The target is a cysteine methyltransferase from Actinomycetes.

Target sequence: MDEDYVEAVLALVEQVPPGRVTTYGAIARLVGTAGPRQVGQVMALHGDAVPWWRVVHADGRPATCHDGTALKHLRAEGVPLTASGRVDVTPAR

Starting nanobody, numbered sequentially rather than by an antibody scheme: EVQLVESGGGLVQPGGSLTLSCAASGFTDDILEMAWYRQAPGKKRELVAGILGNGYTLYDDSVKGRFTISRDNAKNSVYLQMNSLRAEDTAVYYCARYSWGDSGVLEAVWGQGTLVTVSS

Backbone model:
């Protein structure tokens, strides 16, 4: 995996503030032609030092990496969650 | 009304230079990134360059060393300095602004685009 690509993904995730989220697809569009699966691989392998729990799937499902602890982090930051444990990813007006 | 307005496109010879500008207005939310994308005929829209809120810049490999993205926070604007232009740089260039708005989920607002034609 390209070292410059890994650095760009991590730099983006570091900029997501508490209580805010992004998606794997949005990161992929921001860093280039790589797809959301490759972003997920970067997060799984290199994401320990960044707020990886703030990156969710397109349907709002929390990340499953890092022993599946993303939901705990999201609740602690006050991220609104549906009854099924998903982040509401509907765009604002 | 939120808006992004691109300008600075035009016709230029190979090896030439252009500066694209993108002015943002009507925004009150936090920003993650402003970026330039381009779409050549028959191709998908692709990232050219981005600049994060903290100043970190990123570039597509095809433009590294030739293009420079910069930001003027006082004018709420980003710029793309394009040097050593090639025919393959011909495209419609779009400005995009990534932020969270009220939703807490990252979203993009796009400009209408400005055409850059690099031709003899």
């Amino acid at each position: 995996m390209d070292e410059d690509y890994v650095e760009a993904v991590l730099a983006l995730v570091e900029q997501v503030p508490p209580g805010r989220v992004t998606t794997y697809g949005a990161i992929a569009r921001l860093v280039g032609t790589a797809g959301p699966r490759q972003v997920g691989q970067v997060m799984a392998l290199h994401g320990d030092a960044v707020p990886w729990w703030r990156v969710v799937h397109a349907d709002g499902r929390p990340a499953t990496c890092h022993d599946g602890t993303a939901l705990k982090h999201l609740r602690a930051e006050g991220v609104p969650l549906t009854a099924s444990g998903r982040v509401d990813v509907t765009p604002a007006r | 009304e939120v808006q992004l307005v691109e300008s600075g496109g035009g016709l230029v010879q190979p090896g030439g230079s252009l500066t694209l500008s993108c002015a943002a207005s009507g925004f009150t939310d936090d920003i993650l990134e402003m970026a330039w994308y381009r779409q050549a005929p028959g191709k998908k829209r692709e990232l050219v360059a981005g600049i994060l809120g903290n100043g970190y810049t990123l570039y597509d490999d095809s433009v590294k060393g030739r293009f420079t993205i910069s930001r003027d926070n006082a004018k709420n604007s980003v710029y793309l300095q394009m040097n050593s232009l090639r025919a393959e740089d011909t495209a419609v260039y779009y400005c995009a602004r990534y932020s969270w708005g009220d939703s807490g989920v990252l979203e993009a607002v796009w400009g209408q685009g400005t055409l850059v034609t690099v031709s003899s």

All structures and binding outcomes described here are computed predictions, not measurements.

## Round 1: Y98L

Y98L, in CDR3, is predicted to bind far worse than the starting design. The binder's Tyr98 rests against target Leu30, and with leucine there the nanobody cannot be placed reliably. Leucine is still hydrophobic, so the reach or flat face of the ring is probably what is missed.

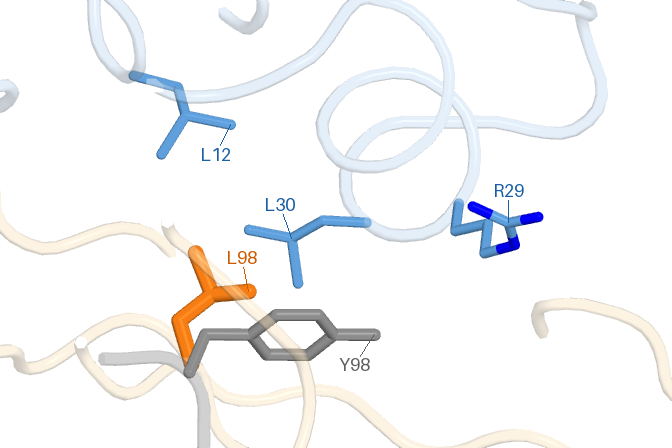
Y98L beside target Leu12, Arg29 and Leu30, with the old side chain in gray, the new one in orange and the target's residues in blue. The close-ups each come from a single predicted structure, whose polar contacts are dashed; the text goes by what most predictions agree on, which may be fewer bonds.

## Round 2: D102S

With the CDR3 mutation D102S, predicted binding is about the same, and the starting design remains the running best. Asp102 only grazes target Arg20 and Ala92, and serine makes no lasting contact. Despite the nearby arginine, the negative charge seems to contribute little.

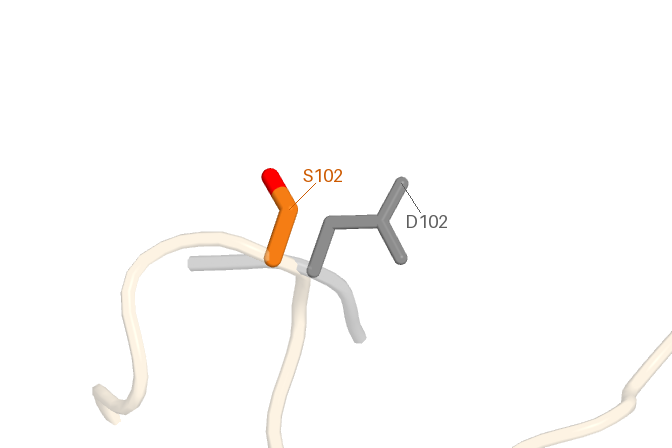
D102S, with no target residue near enough to draw.

## Round 3: V105Y

By the model, V105Y in CDR3 makes the nanobody far less likely to bind. Val105 sits against target Val21 and Val89, a meeting of small hydrophobic side chains. The tyrosine variant has no dependable pose, perhaps because there is too little room for a large ring. Valine stays.

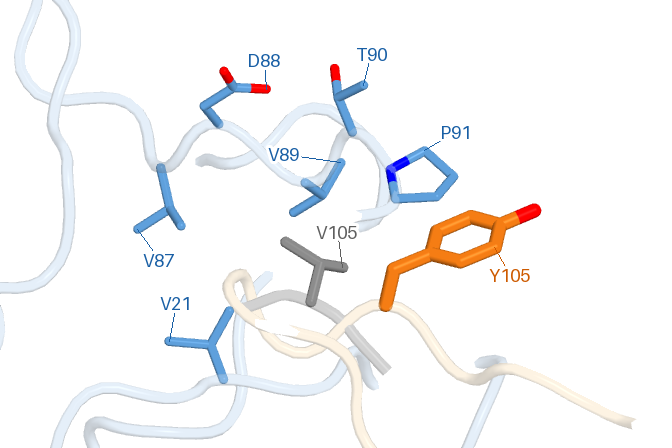
V105Y among target Val21 and the stretch from Val87 to Pro91.

## Round 4: W100Y

W100Y exchanges one CDR3 aromatic for another and is predicted to bind far worse. Trp100 lies against target Val16, Pro17 and Arg20 and hydrogen bonds to the backbone of target Val21. Tyrosine gives no trustworthy complex to inspect. One possibility is that its hydroxyl lands where it must shed water without finding a partner.

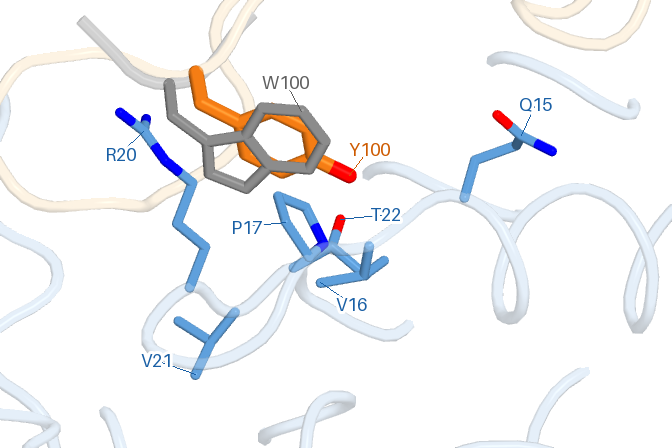
W100Y with target Gln15 to Pro17 and Arg20 to Thr22.

## Round 5: E33R

Reversing a CDR1 charge with E33R worsens predicted binding. Glu33 leans on target Leu30, presumably through its methylene groups, and the arginine variant has no well-defined placement. No salt bridge to the target is lost, so the contacts cannot tell us whether the charge or the added length is responsible.

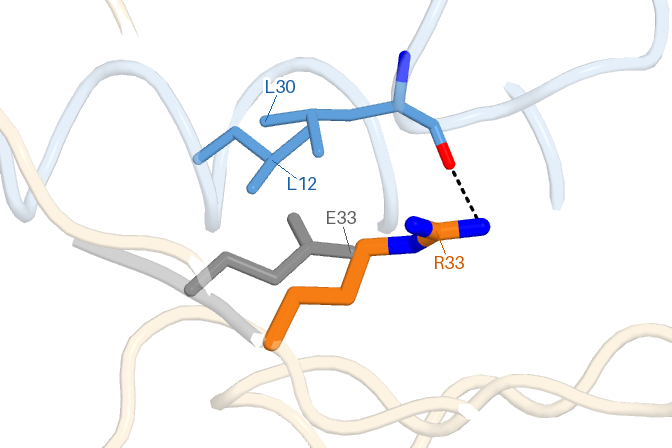
E33R next to target Leu12 and Leu30.

## Round 6: D30E

The conservative CDR1 mutation D30E leaves the nanobody less likely to bind, by the model. The binder's Asp30 has no persistent contact with the target, yet with glutamate the pose becomes uncertain. The contacts do not explain this, though an effect on the shape of the loop is conceivable.

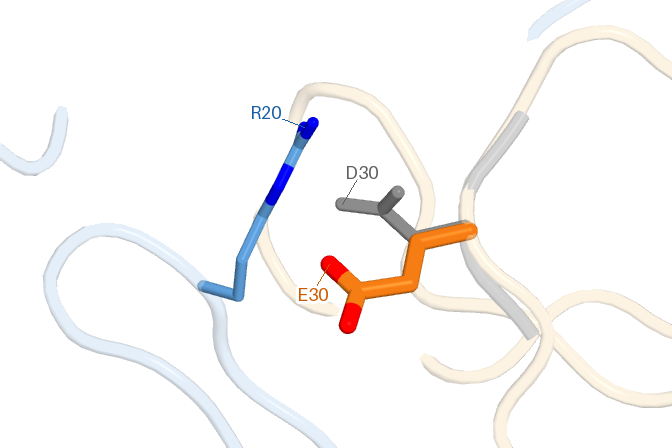
D30E, with the variant overlaid on the earlier design's pose, near target Arg20.

## Round 7: L32I

L32I, also in CDR1, is predicted to bind worse, so the starting design is still the running best. Leu32 touches Leu12 and Gln15 on a target helix, whereas the isoleucine variant cannot be positioned with confidence. The two side chains are isomers, which points to shape: branching next to the backbone may put the bulk where it meets the helix less well.

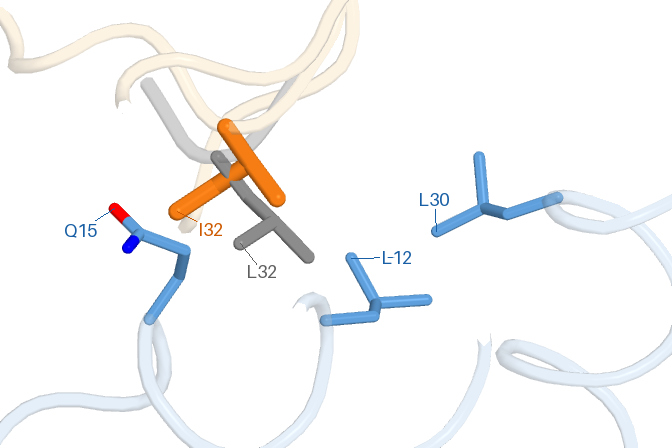
L32I facing target Leu12, Gln15 and Leu30.

## Round 8: W100F

W100F, in CDR3, is predicted to bind better and becomes the running best. Phe100 keeps tryptophan's contacts with target Val16, Pro17 and Arg20, while giving up the hydrogen bond to the target's Val21 backbone.

That bond is evidently dispensable, and a compact, nonpolar ring seems to suit this patch of loop. Tyrosine differs from phenylalanine only by its hydroxyl, which strengthens the suspicion that this group caused the trouble in round 4.

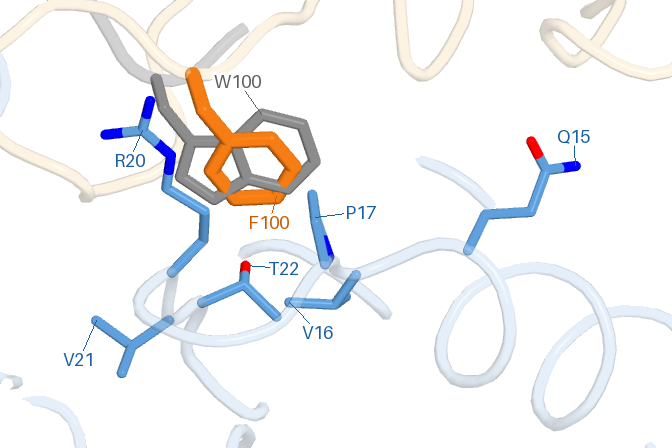
W100F with target Gln15 to Pro17 and Arg20 to Thr22.

## Round 9: E33D

Made on the design that now carries Phe100, E33D lowers the modelled likelihood of binding. Glu33 contacts target Leu30, but the aspartate variant yields no reliable pose. The charge is unchanged and the side chain is one methylene shorter, so a negative charge alone is not enough, and glutamate's reach probably matters.

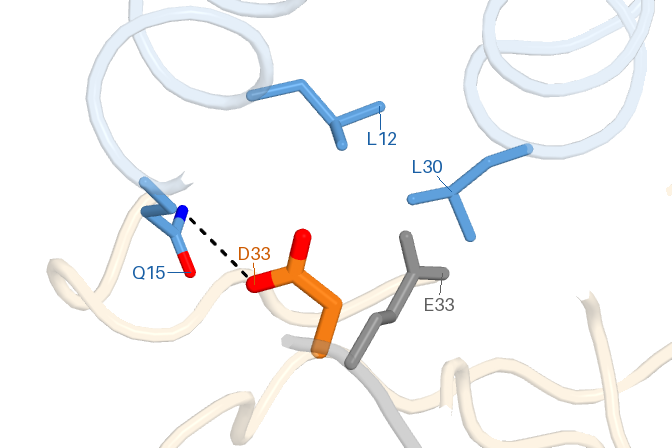
E33D near target Leu12, Gln15 and Leu30.

## Round 10: L32F

L32F, in CDR1, is predicted to bind far better, and it joins W100F in the running best. Phe32 retains leucine's contacts with target Leu12 and Gln15 and extends to target Val16 and Leu30. In CDR2, the binder's Leu52 loses touch with target Ala11, apparently an affordable loss.

The ring seems to fill a hydrophobic space between the target's helical segments that leucine only partly occupies. Together with the isoleucine result, this suggests that bulk is useful here when it projects well away from the backbone.

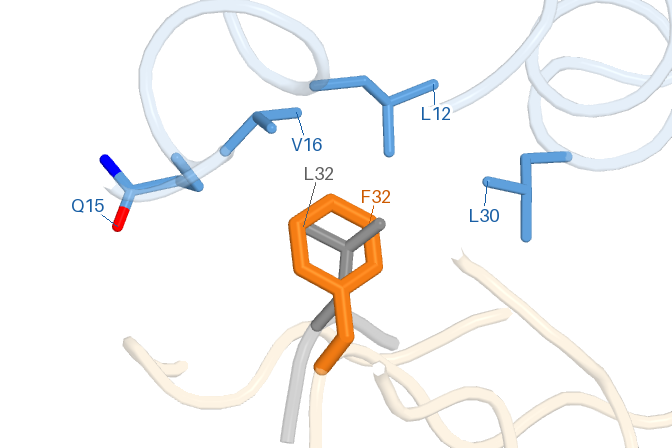
L32F among target Leu12, Gln15, Val16 and Leu30.

## Round 11: G104W

The CDR3 variant G104W is less likely to bind than the running best, by the model. Gly104 makes a backbone-to-backbone hydrogen bond with target Val21. Tryptophan preserves it, adds packing against target Pro80 and Asp88, and hydrogen bonds to the backbone of that aspartate.

Meanwhile, the binder's Phe32 loses target Leu30. Accommodating the indole may shift the nanobody enough that the new contacts cost more than they return.

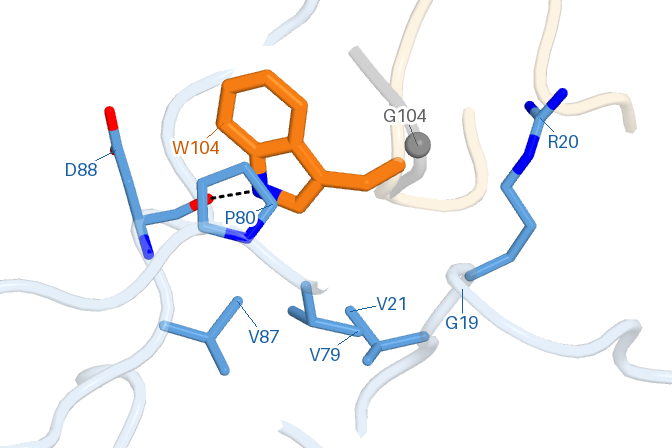
G104W with neighbouring target residues including Val21, Pro80 and Asp88.

## Round 12: L106I

Predicted binding is far worse with L106I in CDR3, and leucine is kept. Leu106 pairs its backbone with that of target Val21 and rests on target Thr22, while the isoleucine variant has no convincing placement. A branch at the beta carbon could crowd this close approach of the two main chains.

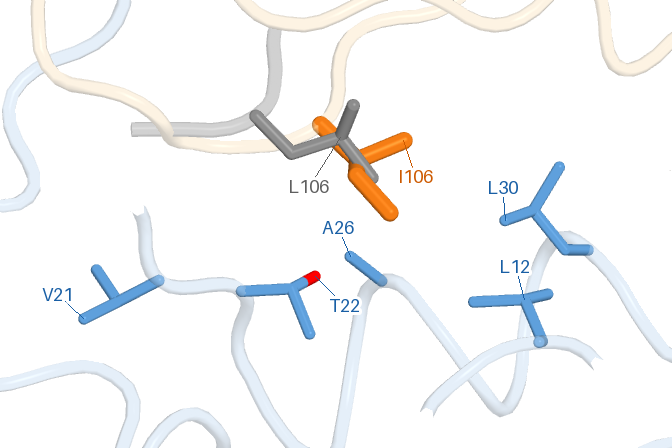
L106I beside target Leu12, Val21, Thr22, Ala26 and Leu30.

## Round 13: D102Q

D102Q is about as likely to bind as the running best, by the model, and is not carried forward. In this background Asp102 has no stable target contact, and glutamine merely brushes target Arg20. As with serine, removing the charge makes little difference, which fits a CDR3 side chain facing mostly solvent.

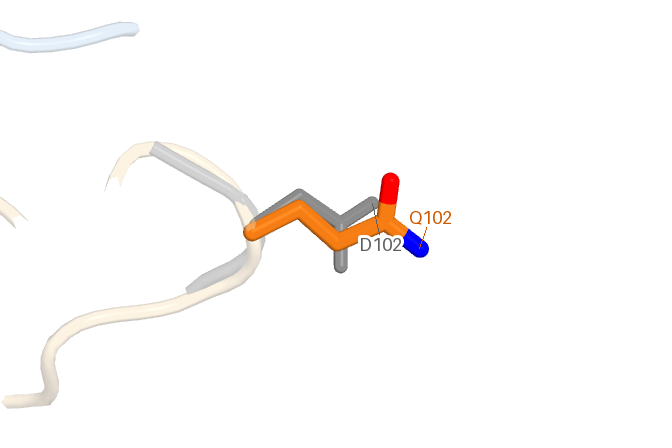
D102Q, with no target residue close enough to be shown.

## Round 14: G104I

With G104I, the nanobody is predicted to bind far worse. The backbone bond to target Val21 survives, and Ile104 gains contacts with target Pro80 and Val87. Elsewhere the interface rearranges: binder Glu33 picks up target Leu12, and binder Leu52 picks up target Ala8 and Leu30, but Phe32 comes away from target Leu12, Gln15 and Val16.

Both bulky replacements for Gly104 thus disturb Phe32, in a different loop. Glycine probably lets CDR3 lie close to the target while CDR1 stays seated.

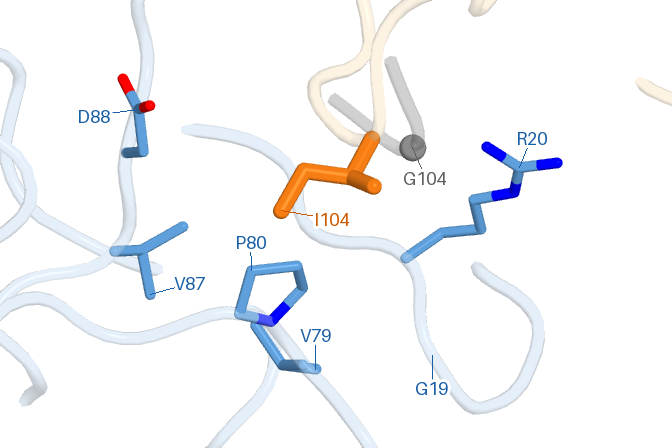
G104I with surrounding target residues including Pro80, Val87 and Asp88.

## Round 15: L58V

L58V, in CDR2, leaves predicted binding essentially unchanged, so the running best keeps leucine. Leu58 skims target Ala8 and Leu30, whereas valine settles against target Val31. This looks like an even trade of minor hydrophobic contacts.

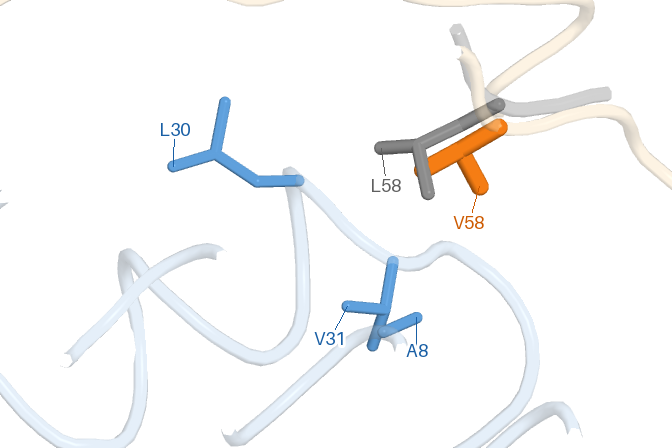
L58V near target Ala8, Leu30 and Val31.

## Round 16: I31V

By the model, I31V in CDR1 makes the nanobody more likely to bind, and it enters the running best alongside L32F and W100F. Neither isoleucine nor valine at binder position 31 holds a contact with the target, so the interface offers no direct explanation. The smaller side chain might help the loop present the adjacent Phe32, but that is conjecture.

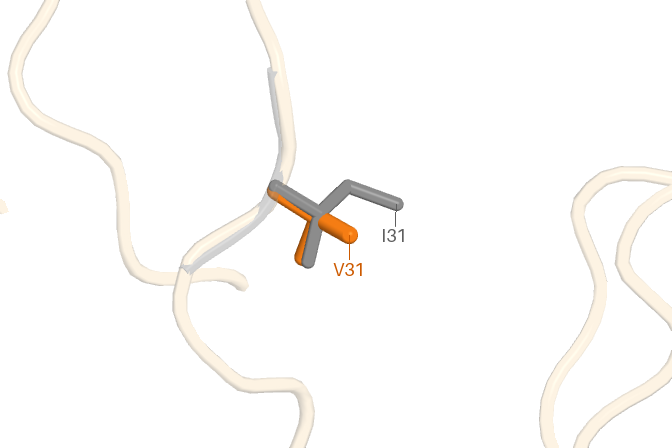
I31V, with no target residue within drawing range.

## Round 17: G101S

G101S, in CDR3, is predicted to bind worse and is dropped. Serine maintains glycine's backbone hydrogen bond to target Arg20, and the framework's Tyr37 gains packing against target Arg29. However, binder Val105 loses its contact with target Val21. Glycine allows backbone angles that other residues find costly, so serine may distort the loop enough to loosen it further along.

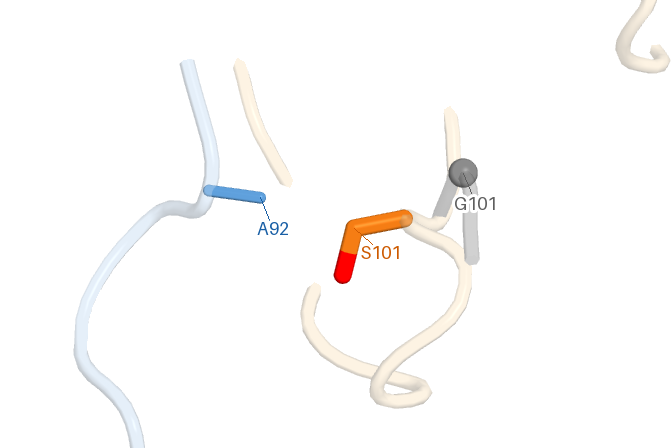
G101S shown with target Ala92.

## Round 18: E33I

The CDR1 mutation E33I makes binding far less likely, by the model. Isoleucine keeps glutamate's contact with target Leu30 and adds target Gln15, but binder Val105 again parts from target Val21. A branched hydrophobic residue here may alter how the nanobody sits, at the expense of CDR3. Since arginine and aspartate also fare worse, glutamate's combination of length, flexibility and charge seems to matter.

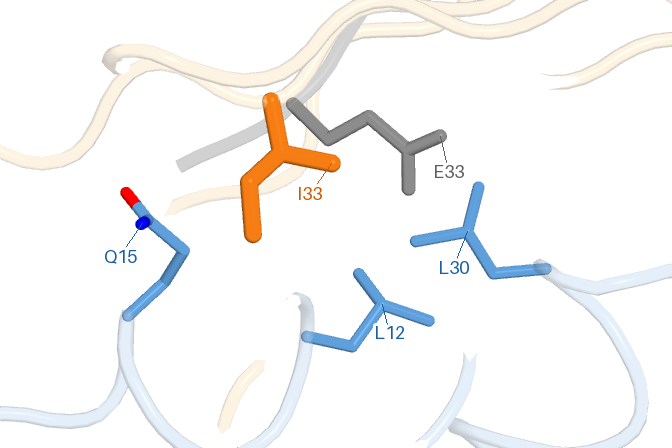
E33I beside target Leu12, Gln15 and Leu30.

## The best design and what the target favors

The best design overall carries I31V, L32F and W100F. It is predicted to bind far better than the starting nanobody, and its interface is modelled with confidence.

Final sequence: EVQLVESGGGLVQPGGSLTLSCAASGFTDDVFEMAWYRQAPGKKRELVAGILGNGYTLYDDSVKGRFTISRDNAKNSVYLQMNSLRAEDTAVYYCARYSFGDSGVLEAVWGQGTLVTVSS

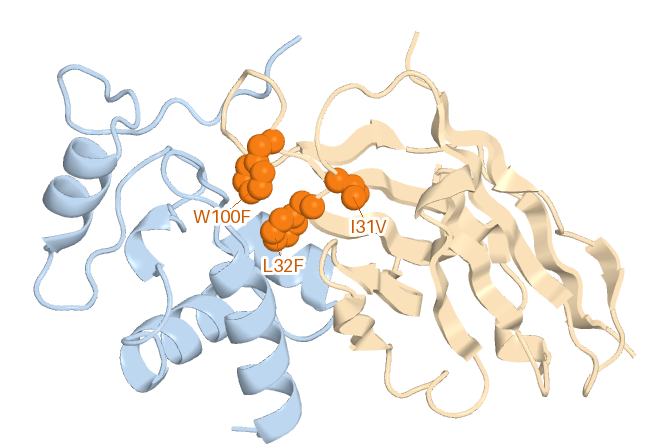
The whole final complex, with the target in pale blue, the binder in pale orange and the side chains changed by I31V, L32F and W100F as orange spheres.

The predictions favor a binder that holds the target's helical surface and the neighbouring loop at the same time. On the helices, they favor phenylalanine at binder position 32, spanning target Leu12, Gln15, Val16 and Leu30, with glutamate at 33 and tyrosine at 98 also meeting Leu30. The binder's Leu52, Asn54 and Tyr56 in CDR2 and Tyr37 and Leu47 in the framework add contacts, although alternatives there are untested. Valine is preferred to isoleucine at position 31, apparently indirectly.

Along the target loop, the predictions favor a plain phenyl ring at binder position 100, against target Val16, Pro17 and Arg20. The CDR3 main chain supplies the hydrogen bonds, from Gly101 to target Arg20 and from Gly104 and Leu106 to target Val21. That stretch does best with both glycines intact, a small hydrophobic valine at 105 and leucine at 106. Binder positions 58 and 102 tolerate the substitutions tried but gain nothing from them.

The predictions argue against tyrosine at 100 or 105, isoleucine at 32, 33 or 106, bulk at 104, and lengthening Asp30 to glutamate. Extra contacts are not enough in themselves: the variants that gain them while loosening the binder's Phe32 or Val105 are all predicted to bind worse.